Substitutions in a minibinder against a PadR family regulator

The target was a PadR family transcriptional regulator from Eubacteriales.

Target sequence: MSISSKPTNVQRSGTINGMRENMKKATTEMLVLFLLKQRSMYAYEMIREMARLSDGVFQFNTLYLAIYRLQGHGYVAENEKVITENNRTRVYFSITEEGLVYLQEITKEYRLITNTIDKMLQLDGAIYEEDAL

Starting binder sequence: SLLSPEERARGLAIIRRDEGDVDDVDPDVILHVLFLMFLGGGPGEAMDDPDFQAAYRRRFAARRQGPEAARRYMRTPEFRAVFRRYVPKLQ

All structures and binding outcomes here were computed, not measured.

Step 1 made Asp48→Pro and Arg57→Met in the starting binder, the first parent. Loop residue Asp48 had formed a salt bridge with target Arg88, while Arg57 in helix 3 had grazed target Asn87 and Thr89. Predicted binding strength seemed lower than the parent's. The variant could not be placed reliably, so the loss of the salt bridge was only a possible cause.

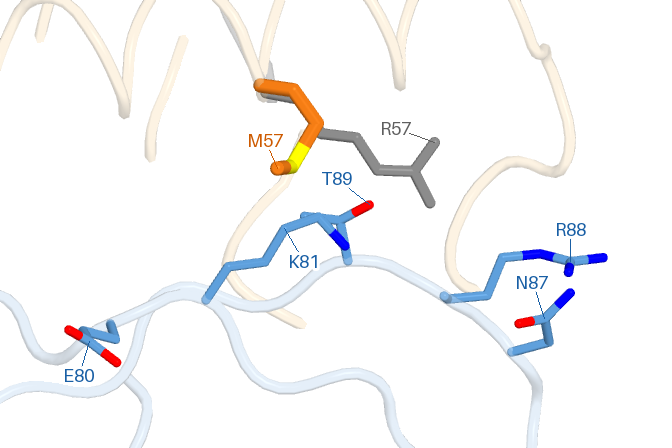
Arg57→Met near target Glu80, Asn87 and Thr89, with the old side chain gray, the new one orange and target residues blue. These views use one predicted model apiece and draw its polar contacts as dashes; the text goes by what most predictions agree on, which may be fewer bonds.

Step 2 combined Ser1→Gly, at a terminus without steady contacts, with Glu19→Pro in helix 1. Glu19 had touched target Lys25 and Leu65 and formed a salt bridge with target Arg69. Afterward, the modelled affinity was about the same, and the parent stayed. Pro19 rested against target Lys25 and Phe60, while the backbone of binder Asp21 bonded to Arg69, perhaps compensating for the lost bridge.

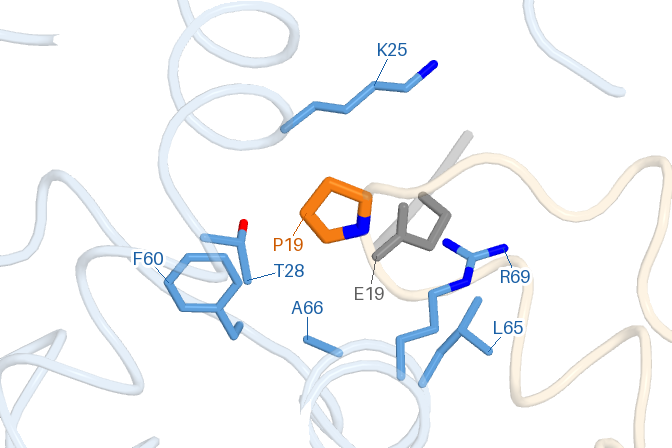
Glu19→Pro near target Lys25, Phe60, Leu65 and Arg69.

Step 3 made Gln53→Glu and Phe60→Arg in helix 3. Gln53 had brushed target Arg88 and Thr89, and binder Phe60 had covered target strand residues Glu78, Glu80 and Val91. The substitutions were roughly neutral for predicted affinity and were not kept. Arg60 formed a salt bridge with Glu80 as binder Arg64 lost its own, suggesting an exchange of partners with little net gain.

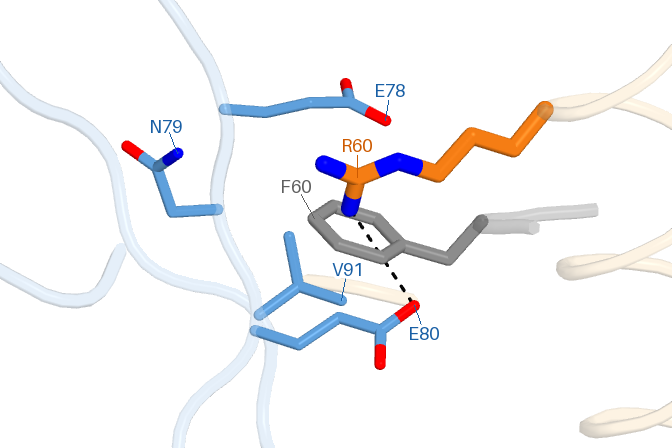
Phe60→Arg near target Glu78, Asn79, Glu80 and Val91.

Step 4 paired Asp18→Leu in helix 1 with Leu36→Met in helix 2. Asp18 had hydrogen-bonded to the target's loop backbone from Asn61 to Leu63, and Leu36 had contacted target Tyr64. With both, the binder was predicted to rank below the parent. No dependable pose emerged, but a leucine side chain could not have supplied those hydrogen bonds.

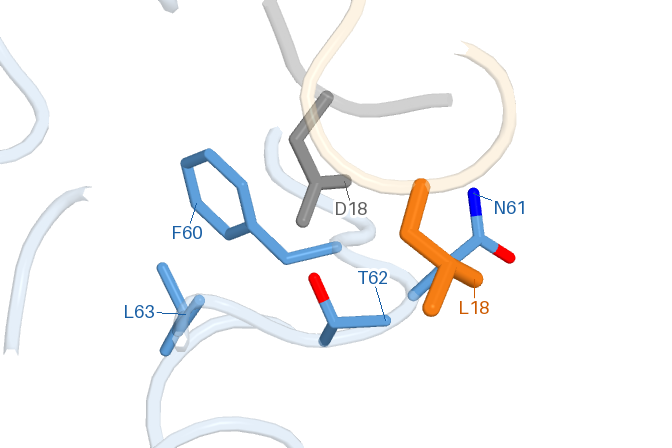
Asp18→Leu, laid onto the parent's pose, near target Phe60 through Leu63.

Step 5 tried Asp18→Asn and Phe60→Arg, changing the residues that met the target's Asn61–Leu63 loop and Glu78–Glu80 strand. Computed binding strength seemed higher, and this variant became the parent. In a shifted pose, Asn18 merely lay against target Thr62, binder Glu19 bonded to the backbone of target Tyr64, and Arg60 hydrogen-bonded to target Glu78 and Asn79. The rearrangement may have outweighed the lost loop bonds, though neither substitution could be credited alone.

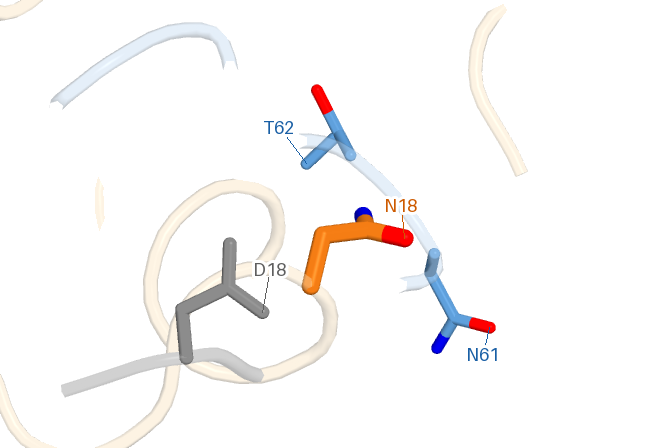
Asp18→Asn near target Asn61 and Thr62, with the old binder laid onto the new pose.

Step 6 introduced Asn18→Glu and, in helix 2, Met37→Ala. The old residues had touched target Thr62 and Tyr64, respectively. After these changes, predicted affinity was higher, and both were carried forward. The pose moved again, with Ala37 still against Tyr64. Glu18 hydrogen-bonded to Thr62 and to the backbone of target Tyr64, Leu65 and Ala66. Those three begin a helix, where exposed amide groups suit a carboxylate, so capping that helix plausibly contributed.

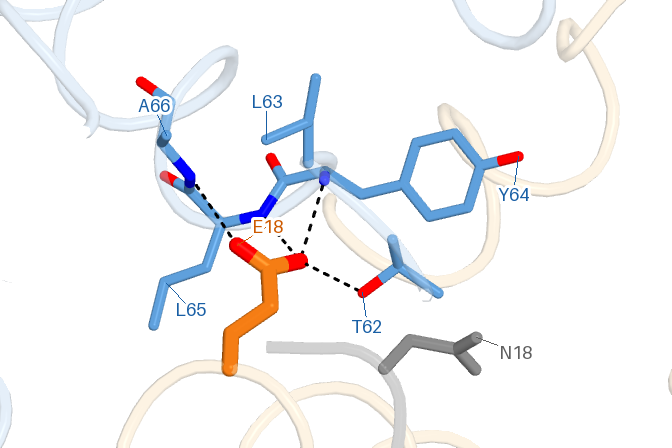
Asn18→Glu near target Thr62 through Ala66, with the old binder laid onto the new pose.

Step 7 made Glu45→Asp and Gln53→Arg. Loop residue Glu45 had leaned on target Arg90, and Gln53 had scarcely reached target Thr89. The substitutions enhanced modelled affinity and entered the parent. Asp45 kept its contact, Arg53 settled against Thr89, and the backbones of binder Gly41 and Gly42 gained hydrogen bonds to Arg90. The loop probably fitted the target strand more closely.

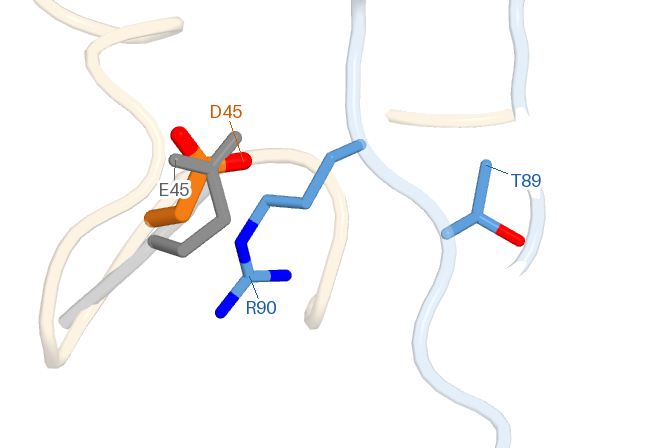
Glu45→Asp near target Thr89 and Arg90.

Step 8 combined Glu18→Arg with Val25→Gly. Glu18 had capped the target helix, while loop residue Val25 had no lasting target contact. With this pair, the binder was expected to rank far below the parent. The pose shifted, Arg18 touched only target Thr62, and binder Ile14 lost its packing. A positive side chain likely suited the helix's exposed amides poorly, although glycine might also have loosened the binder's loop.

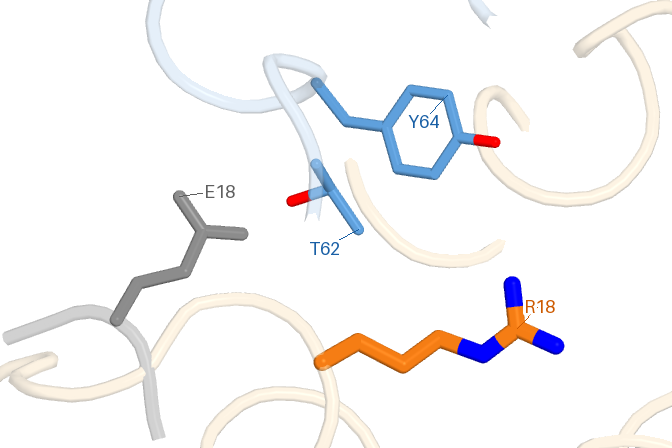
Glu18→Arg near target Thr62 and Tyr64, with the old binder laid onto the new pose.

Step 9 made Glu19→Tyr and Met47→His. Glu19 had engaged target Lys25, Leu65 and Arg69, and loop residue Met47 had lain across target Glu80, Thr89 and Val91. Predicted binding strength seemed far lower than the parent's. In an altered pose, Tyr19 lacked the Arg69 salt bridge and His47 reached only Thr89. Since proline at 19 had been tolerated earlier, tyrosine's bulk or the lost methionine packing seemed likelier causes than the missing bridge alone.

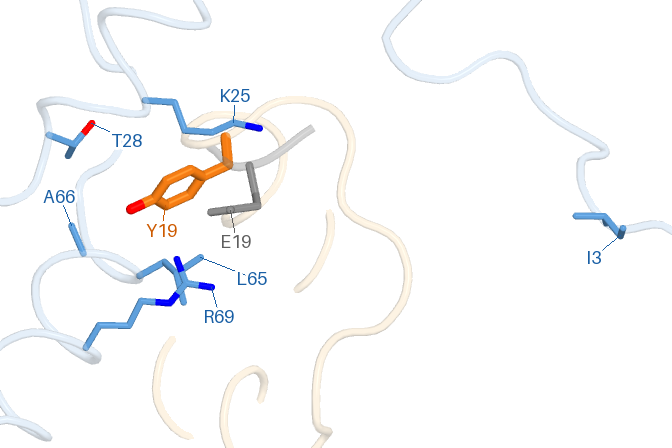
Glu19→Tyr near target Lys25, Leu65 and Arg69.

Step 10 paired Glu18→Leu, at the helix cap, with Arg59→Gln in helix 3, where arginine had only skimmed target Glu78. Afterward, computed affinity was far lower. The binder shifted, leaving Leu18 against target Thr62. Binder Glu19 took up bonds to target Thr62 and Tyr64 but gave up target Arg69, apparently a poor replacement for the original cap.

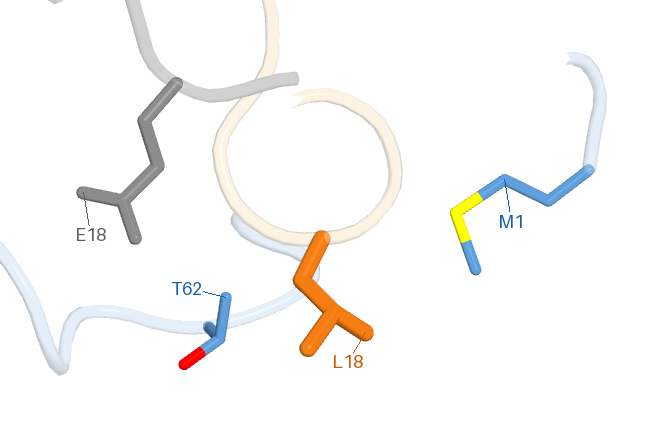
Glu18→Leu near target Met1 and Thr62, with the old binder laid onto the new pose.

Step 11 introduced Ile14→Arg and Val25→Phe. Ile14 in helix 1 had packed against target Thr62 and Tyr64, whereas Val25 had no steady partner. The substitutions sharply reduced predicted affinity. Neither new residue held a target contact, and in the shifted pose binder Glu18 lost its bonds to Thr62 and Tyr64. Isoleucine's nonpolar packing may have helped position the cap.

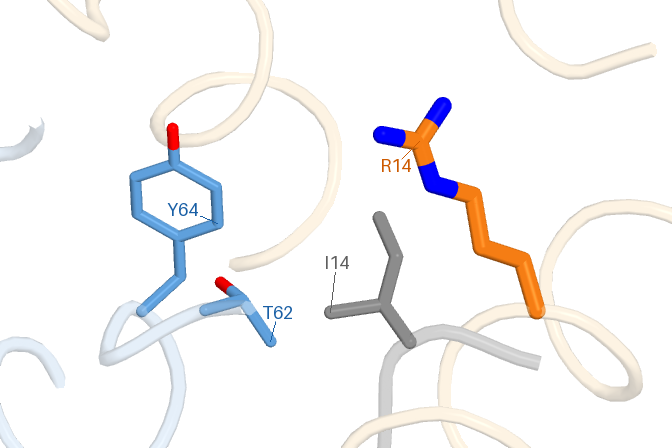
Ile14→Arg near target Thr62 and Tyr64.

Step 12 tried Leu36→Tyr and Gly42→Tyr. Leu36 had nestled among target Tyr64, Ile67, Tyr68 and Phe93, and the Gly42 backbone had bonded to target Arg90. With both tyrosines, the binder was predicted to rank far below the parent. Tyr36 gained a hydrogen bond to target Gln71 but left Ile67 and Phe93. Binder Tyr42 met target Tyr44, and positions 41 and 42 lost their Arg90 bonds. Either ring may have been too large for its site.

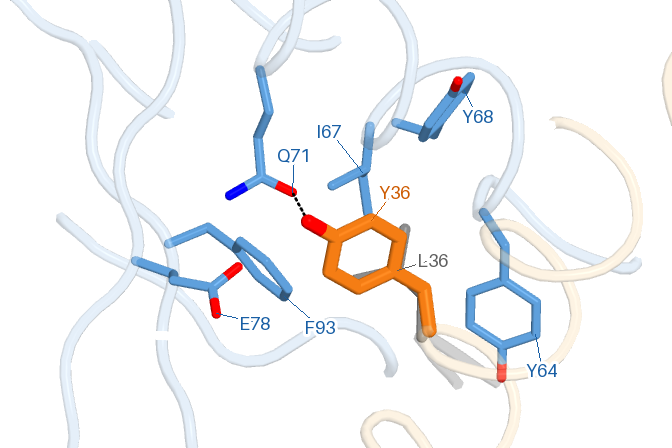
Leu36→Tyr near target Tyr64, Ile67, Tyr68, Gln71 and Phe93.

Step 13 made Arg17→Asn and Glu18→Asp. Arg17 had rested on target Asn61, beside the Glu18 cap. Modelled binding strength seemed lower than the parent's. Asn17 hydrogen-bonded to Asn61 and Asp18 to target Thr62, but the bonds to the target helix's backbone disappeared. Aspartate preserved the charge and probably lacked the reach.

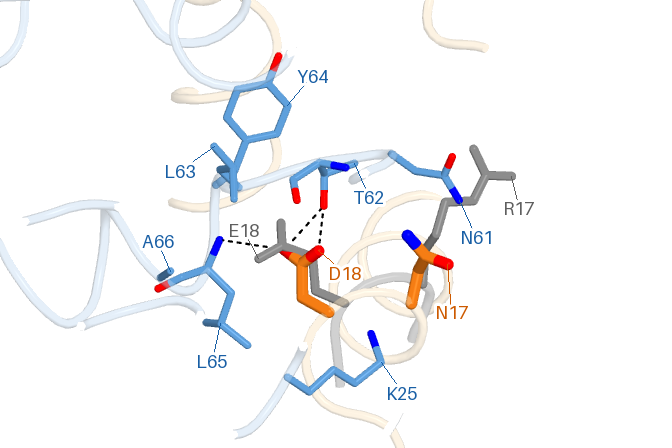
Glu18→Asp and Arg17→Asn near target Lys25 and Asn61 through Ala66.

Step 14 combined Gly40→Phe with Tyr56→Arg. Loop residue Gly40 had bonded backbone to backbone with target Tyr44. Tyr56 in helix 3 had hydrogen-bonded to target Glu78 and covered target Glu80 and Val91. After the changes, expected affinity was much lower. Phe40 touched target Ala43, Tyr64 and Phe93, and Arg56 formed salt bridges with both glutamates. However, the Tyr44 bond and binder Gly41's bond to target Arg90 vanished, suggesting that disturbing the loop cost more than the new contacts returned.

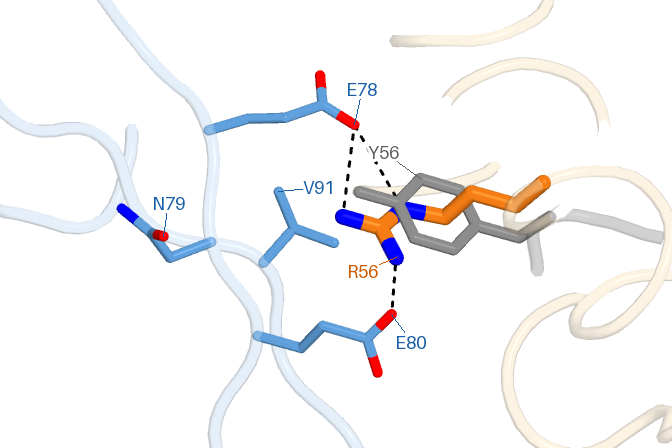
Tyr56→Arg near target Glu78, Glu80 and Val91.

Step 15 made Gly42→Gln and Met47→His. Gly42 had bonded to target Arg90, and Met47 had spanned target Glu80, Thr89 and Val91. The substitutions greatly reduced computed affinity. Gln42 traded its bond for contact with target Tyr44, and His47 again retained only Thr89. Either loss could have weakened the loop's hold on the strands.

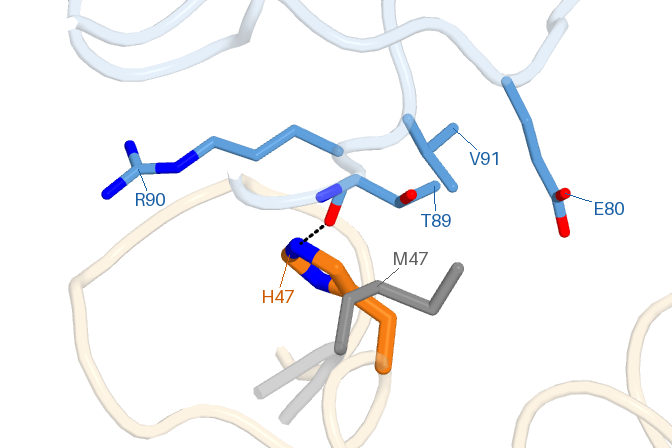
Met47→His near target Glu80, Thr89, Arg90 and Val91.

Step 16 paired Glu18→Leu, at the cap, with Val29→Ala in helix 2, where valine had touched target Tyr68. With these, the binder likely ranked below the parent in predicted binding. Ala29 kept that contact, but the pose shifted and Leu18 only brushed target Asn61. Binder Glu19 again left target Arg69 for the helix backbone, pointing to the lost Glu18 cap as the probable cost.

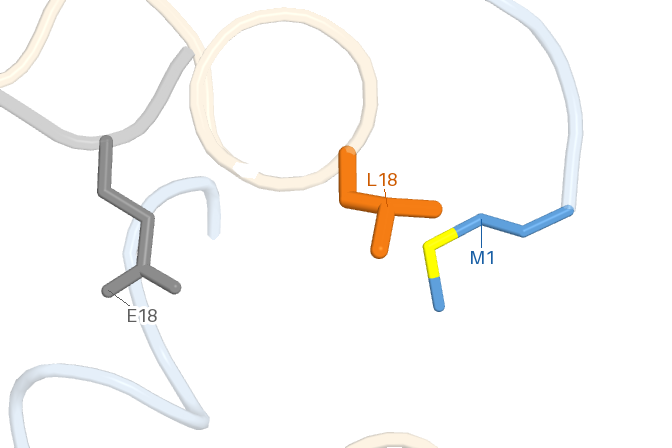
Glu18→Leu near target Met1, with the old binder laid onto the new pose.

The best design was the parent established in step 7, with a confidently modelled interface and predicted binding far better than the start's. It carried Asp18→Glu, Met37→Ala, Glu45→Asp, Gln53→Arg and Phe60→Arg.

Final binder sequence: SLLSPEERARGLAIIRREEGDVDDVDPDVILHVLFLAFLGGGPGDAMDDPDFRAAYRRRRAARRQGPEAARRYMRTPEFRAVFRRYVPKLQ

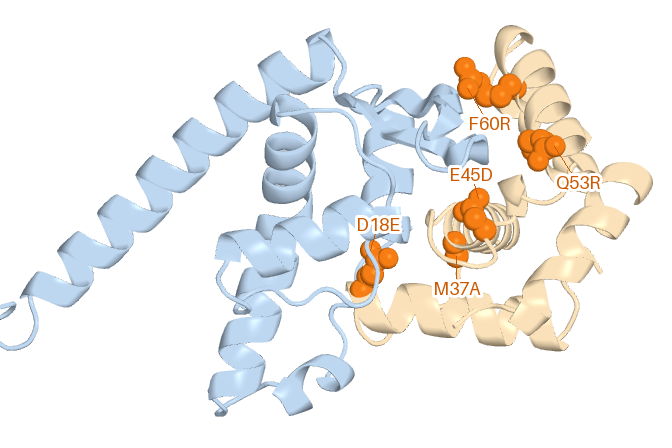
The final complex, with the target pale blue, the binder pale orange and side chains differing from the start as orange spheres.

Because substitutions came in pairs, individual preferences remained inferences. At the target helix beginning with Tyr64, the predictions favored glutamate at binder position 18 to reach the exposed backbone, supported by aliphatic packing from Ile14 and Leu36, with alanine sufficient at 37. Along the target strands, they favored binder glycines at 40 to 42 for backbone bonds to target Tyr44 and Arg90, a flexible, nonpolar Met47 and an aromatic Tyr56. Complementary charges surrounded these, with binder Asp48 facing target Arg88 and Arg90, and binder Arg57 facing target Glu80. The predictions disfavored variants with leucine, arginine or the shorter aspartate in place of Glu18, arginine at 14 or 56, tyrosine at 19 or 36, histidine at 47, proline at 48, or large side chains in the glycine loop.